Interviewer: The target is a hemerythrin domain-containing protein, possibly just one domain of it, with this sequence: MLNVTSLERQHHDIANIMEGIKDHLNKNVQIEDTFHIAMQINMLAGKLKIHLNTEDEHMYPLLLADGDKEIKEMAKLYMDEMGYINEEFAKYKNSFNTKSKIEKNVENFKAETKRIFEILENRVLKEETELYPAIKIKK

The starting minibinder has 66 residues: MIEEFKGMSKEELYQAFYEIAKEDIEELEEAIKNSPSSNEKAKKKLEEAAFEFIMNQFEFYVQAQQ

Backbone model:
Amino acid sequence: MLNVTSLERQHHDIANIMEGIKDHLNKNVQIEDTFHIAMQINMLAGKLKIHLNTEDEHMYPLLLADGDKEIKEMAKLYMDEMGYINEEFAKYKNSFNTKSKIEKNVENFKAETKRIFEILENRVLKEETELYPAIKIKK
Amino acid sequence: MIEEFKGMSKEELYQAFYEIAKEDIEELEEAIKNSPSSNEKAKKKLEEAAFEFIMNQFEFYVQAQQ
């Protein structure tokens, strides 16, 4: 039986890290804050990787094997999108995963954080409002 | 955050970083156990993700000490 409660917990944990990073952006970035921000980006990357492995190696294969037609179509669509999300986040992490990199490009850091976090948040929203409810109803 | 890790040995830092991801790792292990697609590939990816998380935090913290 697929347990989406664990996946929802992981989403909440990821969202908390993202909110911490956004809080730093709202308070003007300081030198000591850029180290903390870079640490949080590295932590976000790790948490996201474990979460995506859970989805890629467990949830999506199960949905493709046992889901009804609509669930299978959603799973295929979301799996196709996953490569784009992984690529975009890897660029983001590599661009801003140290204090020095953030400090060199503060305005670009702010813009890219907004863009990347919207991509992640939109994916989480689609999973929690469309995919996970369909799994729980199980038709 | 640096203050939370100050004075820790390498072993203590490893454990602290593991504890941060422990619940995620346990949930992934359970998912693999209950998956019809469960195999050595999935187990290898779990081990790689957990190792990368811990090592990335450890290296980041060590660089910050310089």

Where does it sit?

Designer: Its two helices lie across a largely helical face of the target. There, hydrophobic Phe35, Met39, Met43 and Ile50 are accompanied by charged Arg9, Lys47 and Glu57. All structures and outcomes here are predictions, with no binder made or tested.

Interviewer: What happens with Ile2Phe and Phe60Val?

Designer: Ile2, in the binder's opening loop, touches target Phe35. Phe60, in helix 2, meets target Phe35, Ala38 and Met39. The pair is superior by the score and is kept. Phe2 reaches both Phe35 and Met39, while Val60 trades Phe35 for target Asn42. An aromatic ring may cover this hydrophobic patch better from the loop, though neither swap is isolated.

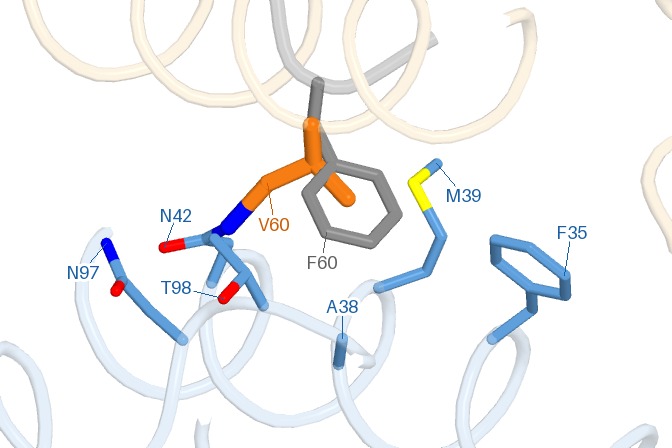
Phe60Val near target Phe35, Ala38, Met39 and Asn42, with the old side chain gray, the new one orange and target residues blue. The close-ups each come from a single predicted structure, whose polar contacts are dashed; the text goes by what most predictions agree on, which may be fewer bonds.

Interviewer: And adding Ala42Pro and Gln63Glu?

Designer: Both are in helix 2, where Ala42 grazes target Glu57 and Gln63 rests against target Thr98. The predicted effect is positive, so both carry forward. Pro42 has no lasting contact, whereas Glu63 keeps Thr98 and hydrogen-bonds to target Ser100. A carboxylate is a good acceptor for a hydroxyl, which may contribute to the joint gain.

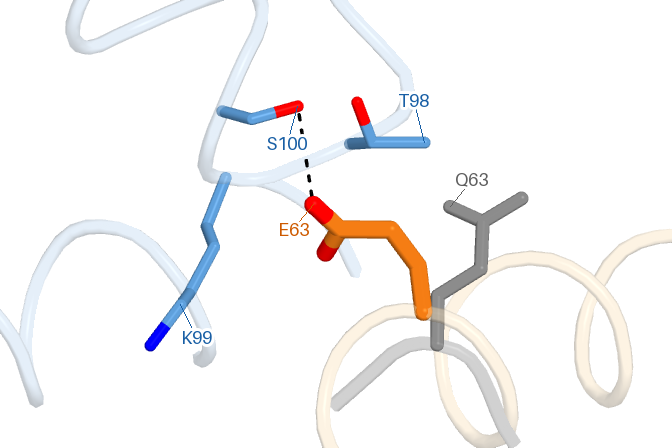
Gln63Glu beside target Thr98, Lys99 and Ser100.

Interviewer: What about Leu28Val with Glu63Ile?

Designer: Leu28, in helix 1, lies against target Ile50, Asn53 and Thr54, and Glu63 has that bond to Ser100. The calculation strongly disfavors this design, and it is dropped. The binder shifts, Val28 only skims Ile50 and Thr54, and Ile63 finds no stable partner. Shorter reach and lost hydrogen bonding could both matter.

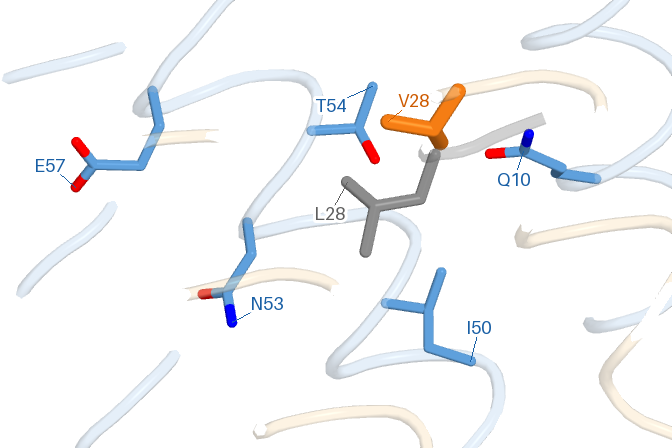
Leu28Val with target Ile50, Asn53 and Thr54.

Interviewer: How do Pro42Ala and Asn56Asp fare?

Designer: Pro42 has no steady partner, and Asn56, in helix 2, hydrogen-bonds to target Lys93. Favored by the calculation, this becomes the best design so far. The restored Ala42 touches target Glu57. Asp56 forms a salt bridge with Lys93 and contacts target Asn42, including through a backbone hydrogen bond. Charge pairing may help, as may alanine's greater helix propensity.

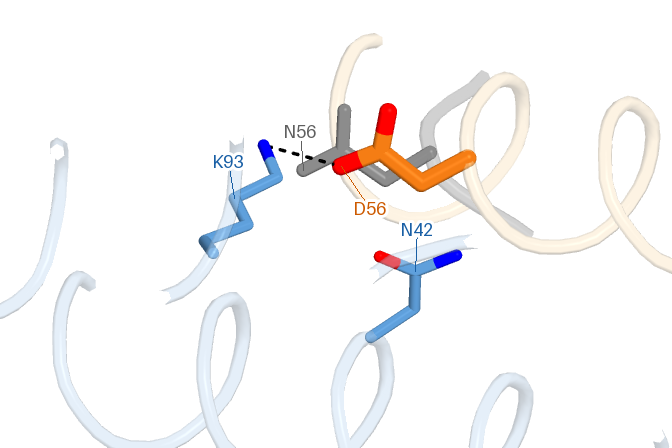
Asn56Asp with target Asn42 and Lys93.

Interviewer: What comes of Phe17Tyr, Asp24Glu and Phe53Lys together?

Designer: In helix 1, Phe17 brushes target Met39, while Asp24 pairs with target Arg9 and Lys47, touches Ile50 and lies near Asp13. Phe53, in helix 2, covers target Met43 and Gly46. The predicted effect is strongly negative, and nothing is kept. The binder cannot be placed reliably, so its new contacts are unknown. Putting lysine's charge against a nonpolar surface is one plausible cause, but any of the swaps could contribute.

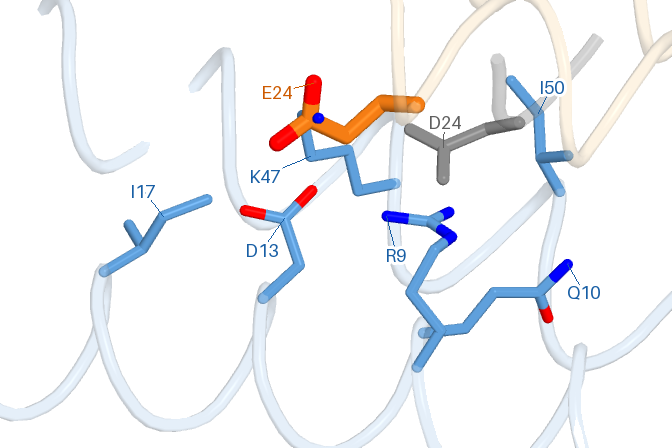
Asp24Glu, with the variant laid onto the earlier pose, near target Arg9, Asp13, Lys47 and Ile50.

Interviewer: And Phe2Ile, Phe17Leu and Asn34Ser?

Designer: Phe2 covers target Phe35 and Met39, Phe17 lightly touches Met39, and Asn34, ending helix 1, grazes target His58. This design is inferior by the score and is set aside. In a shifted pose, Ile2 and Leu17 make no steady contact, and Ser34 skims target Ser6 and Arg9. Removing both rings may loosen the hold around Met39.

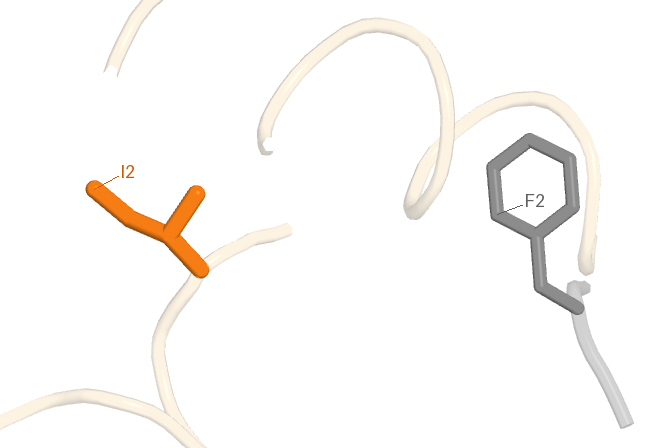
Phe2Ile, with the old binder laid onto the new pose and no target residue close enough to draw.

Interviewer: What does Ala21Val do alone?

Designer: Ala21, in helix 1, scarcely reaches target Lys47 and Ile50. The calculation favors the swap, and it joins the best design so far. Val21 settles against Ile50, and elsewhere binder Phe17 now rests on target Met39. The larger hydrophobic side chain probably fills space that alanine leaves open.

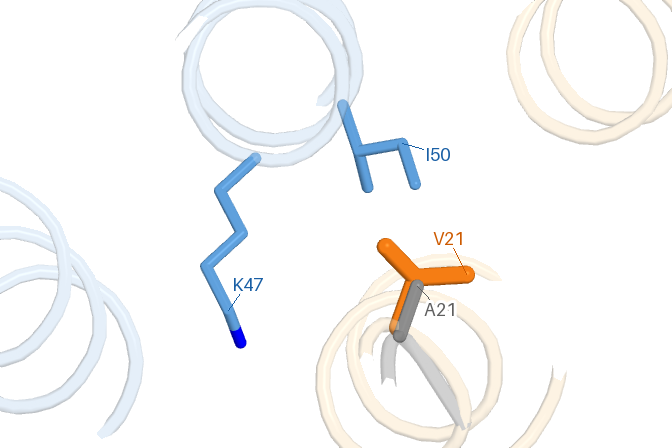
Ala21Val beside target Lys47 and Ile50.

Interviewer: How about Phe2Leu with Glu27Arg?

Designer: Phe2 sits on target Phe35 and Met39. Glu27, in helix 1, touches target Ser6, salt-bridges to Arg9 and hydrogen-bonds to Gln10. Here the predicted effect is negative, so neither stays. Leu2 contacts target His36 and Met39, while Arg27 puts a positive charge beside Arg9, which also loses its bridge to binder Glu23. Repulsion is a likely contributor, though leaving Phe35 may also cost something.

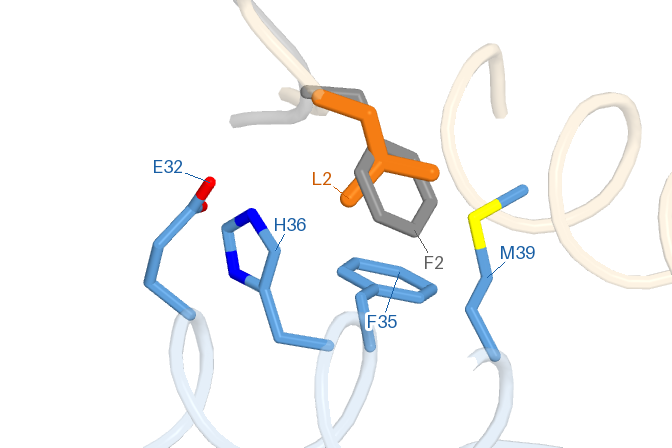
Phe2Leu near target Phe35, His36 and Met39.

Interviewer: What of Glu4Asn and Glu59Gln?

Designer: Glu4, in the opening loop, has no regular partner, and Glu59, in helix 2, leans on target Thr98. The score is essentially unchanged, and the best design so far stands. Asn4 remains free and Gln59 keeps Thr98, suggesting that neither charge matters much.

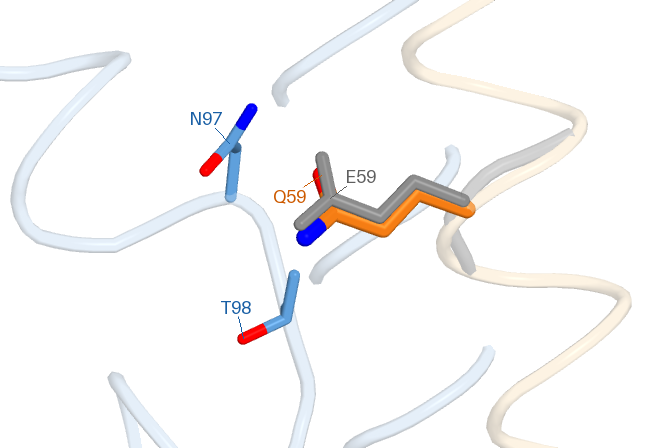
Glu59Gln beside target Asn97 and Thr98.

Interviewer: And Glu63Phe by itself?

Designer: Glu63 by now touches target Phe35, Thr98 and Lys99, with hydrogen bonds to the backbone of Lys99 and Ser100 and to the Ser100 side chain. The swap is far inferior by the score and is discarded. Phe63 holds no steady contact. Its ring cannot replace those bonds, so this position appears to be a polar anchor.

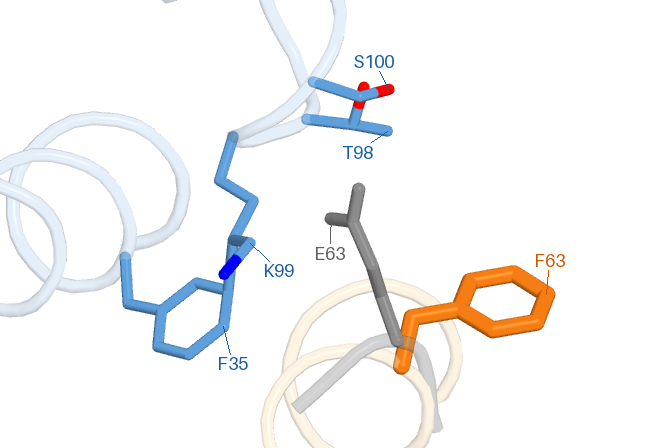
Glu63Phe with target Phe35, Thr98, Lys99 and Ser100.

Interviewer: What follows from Gln15Lys, Phe51Glu and Ala64Glu?

Designer: Gln15 in helix 1 and Phe51 in helix 2 have no lasting target contacts, while Ala64, late in helix 2, touches target Phe35. The predicted effect is about neutral, and none is retained. Lys15 and Glu51 stay unengaged. Glu64 keeps Phe35 and adds a salt bridge to target Lys99, perhaps offset by packing lost at binder Phe2 and Glu63.

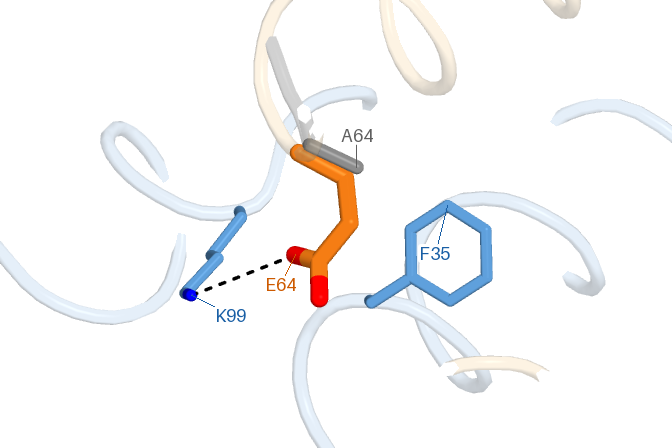
Ala64Glu beside target Phe35 and Lys99.

Interviewer: Suppose Ala64Glu comes with Phe17Leu instead?

Designer: Ala64 again starts on target Phe35, and Phe17 rests on target Met39. This combination is heavily disfavored by the calculation and is dropped. Glu64 makes the same bridge to Lys99, but Leu17 loses Met39. Since the previous design tolerates Glu64, suspicion falls on the missing ring.

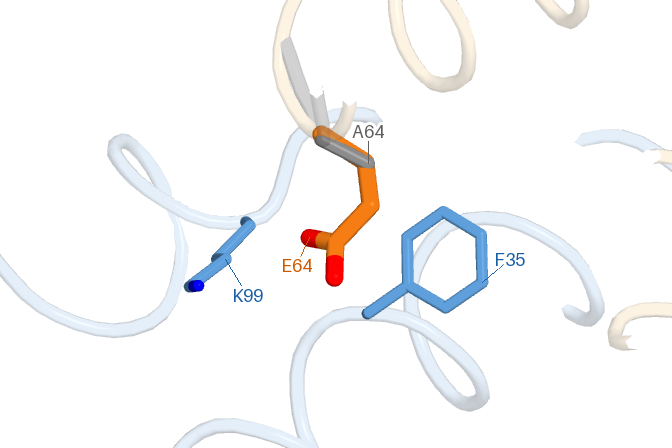
Ala64Glu with target Phe35 and Lys99.

Interviewer: What about Glu27Leu and Ala64Asp?

Designer: Glu27 engages target Ser6, Arg9 and Gln10, and Ala64 meets target Phe35. By the score this is roughly a tie, so neither is adopted. Leu27 lies against Ser6 and Gln10, Asp64 keeps Phe35, and binder Asp24 gains a hydrogen bond to Gln10. These contacts may make up for the lost salt bridge.

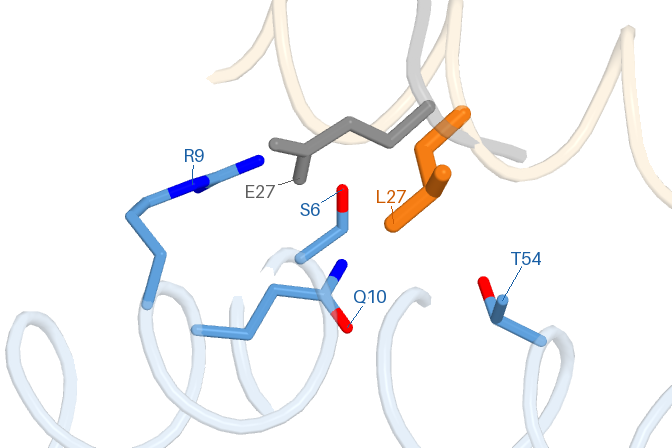
Glu27Leu near target Ser6, Arg9 and Gln10.

Interviewer: And Glu27Ile with Ala31Ile?

Designer: Glu27 has those same partners, and Ala31, a turn along helix 1, touches target His58 and makes a backbone hydrogen bond with it. The calculation shows no clear preference, leaving the best design so far in place. Ile27 touches target Ser6, and Ile31 reaches target Glu57 and His58. Added packing may balance the polar contacts given up.

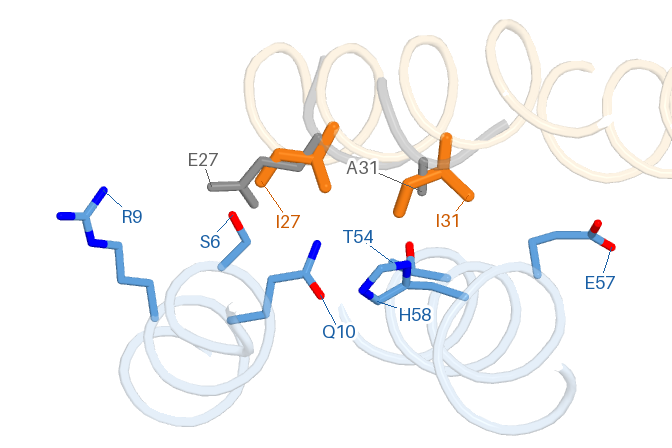
Glu27Ile and Ala31Ile with target Ser6, Arg9, Glu57 and His58.

Interviewer: How does Glu27Arg do alongside Ala42Glu?

Designer: Glu27 pairs with target Arg9, and Ala42 rests on target Glu57. The predicted effect is large and negative, and both are discarded. The binder moves, with Arg27 near target Lys47 and Glu42 against target Glu57 and His58, while contacts with target Met39 and Met43 are lost. Each new side chain faces a like charge, so repulsion probably contributes.

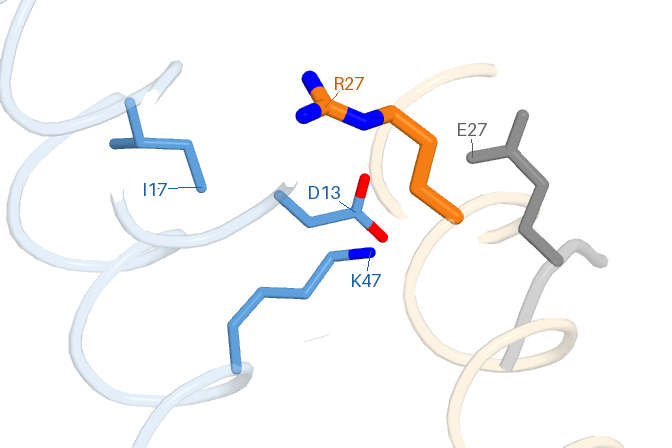
Glu27Arg, with the old binder laid onto the new pose, near target Asp13, Ile17 and Lys47.

Interviewer: What happens with Glu27Asp, Leu28His and Ala50Val?

Designer: Glu27 meets target Ser6, Arg9 and Gln10, and Leu28 meets target Ile50, Asn53 and Thr54. Binder Ala50, in helix 2, has no steady partner. The trio is superior by the score and carries forward. Asp27 keeps the salt bridge and hydrogen bond, His28 retains Ile50 and Asn53 while hydrogen-bonding to Thr54, and Val50 just grazes target Ile50. Histidine may suit this partly polar patch, but the credit cannot be divided.

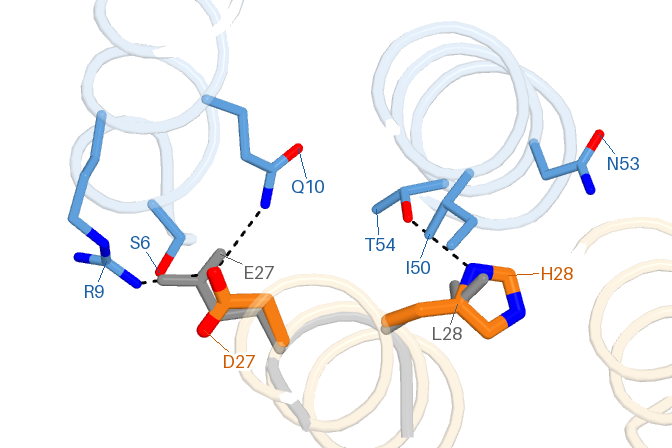
Glu27Asp and Leu28His with target Arg9, Gln10, Ile50, Asn53 and Thr54.

Interviewer: And Ala64Glu on its own?

Designer: Ala64 still touches target Phe35. The predicted effect is about neutral, and alanine stays. Glu64 bridges to target Lys99 while binder Glu63 loses Phe35, so the changes may cancel. This strengthens the inference that Phe17Leu drives the large loss when the two swaps are paired.

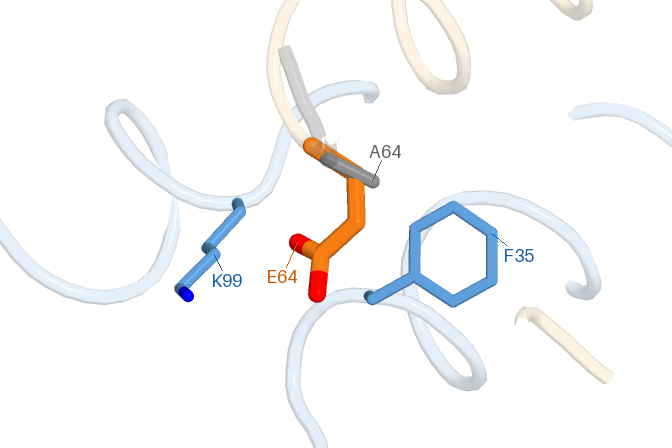
Ala64Glu next to target Phe35 and Lys99.

Interviewer: Which design is best overall?

Designer: The one carrying Ile2Phe, Ala21Val, Glu27Asp, Leu28His, Ala50Val, Asn56Asp, Phe60Val and Gln63Glu. It is far superior to the start by the score, with a confidently predicted interface. Its sequence is: MFEEFKGMSKEELYQAFYEIVKEDIEDHEEAIKNSPSSNEKAKKKLEEAVFEFIMDQFEVYVEAQQ

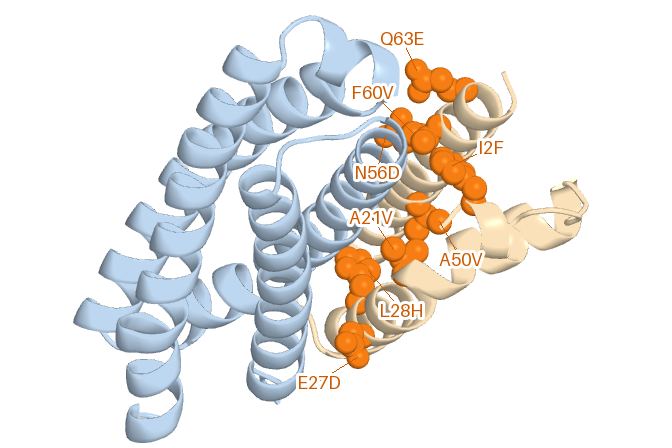
The final complex, with the target pale blue, the binder pale orange and side chains that differ from the start as orange spheres.

Interviewer: So what does this target want from a binder?

Designer: The predictions favor hydrophobic cover for target Phe35, Met39, Met43 and Ile50. In the binder, that means aromatic rings at positions 2, 17 and probably 53, with valine at 21 and perhaps 60. Of these, only Val21 is supported by a lone swap.

They also favor well-placed polar groups, most clearly binder Glu63, hydrogen-bonded to target Lys99 and Ser100. Binder Asp56, Asp24 and Asp27 pair with target Lys93, Lys47 and Arg9 respectively, although position 27 also tolerates leucine or isoleucine in combined swaps. Position 28 seems to need the reach of leucine or histidine.

The calculation disfavors designs with a hydrophobic residue at binder position 63, leucine at 17 or arginine at 27. Glutamate at 42 and lysine at 53 are suspect too, though neither appears alone. An extra salt bridge, as at position 64, need not improve predicted binding.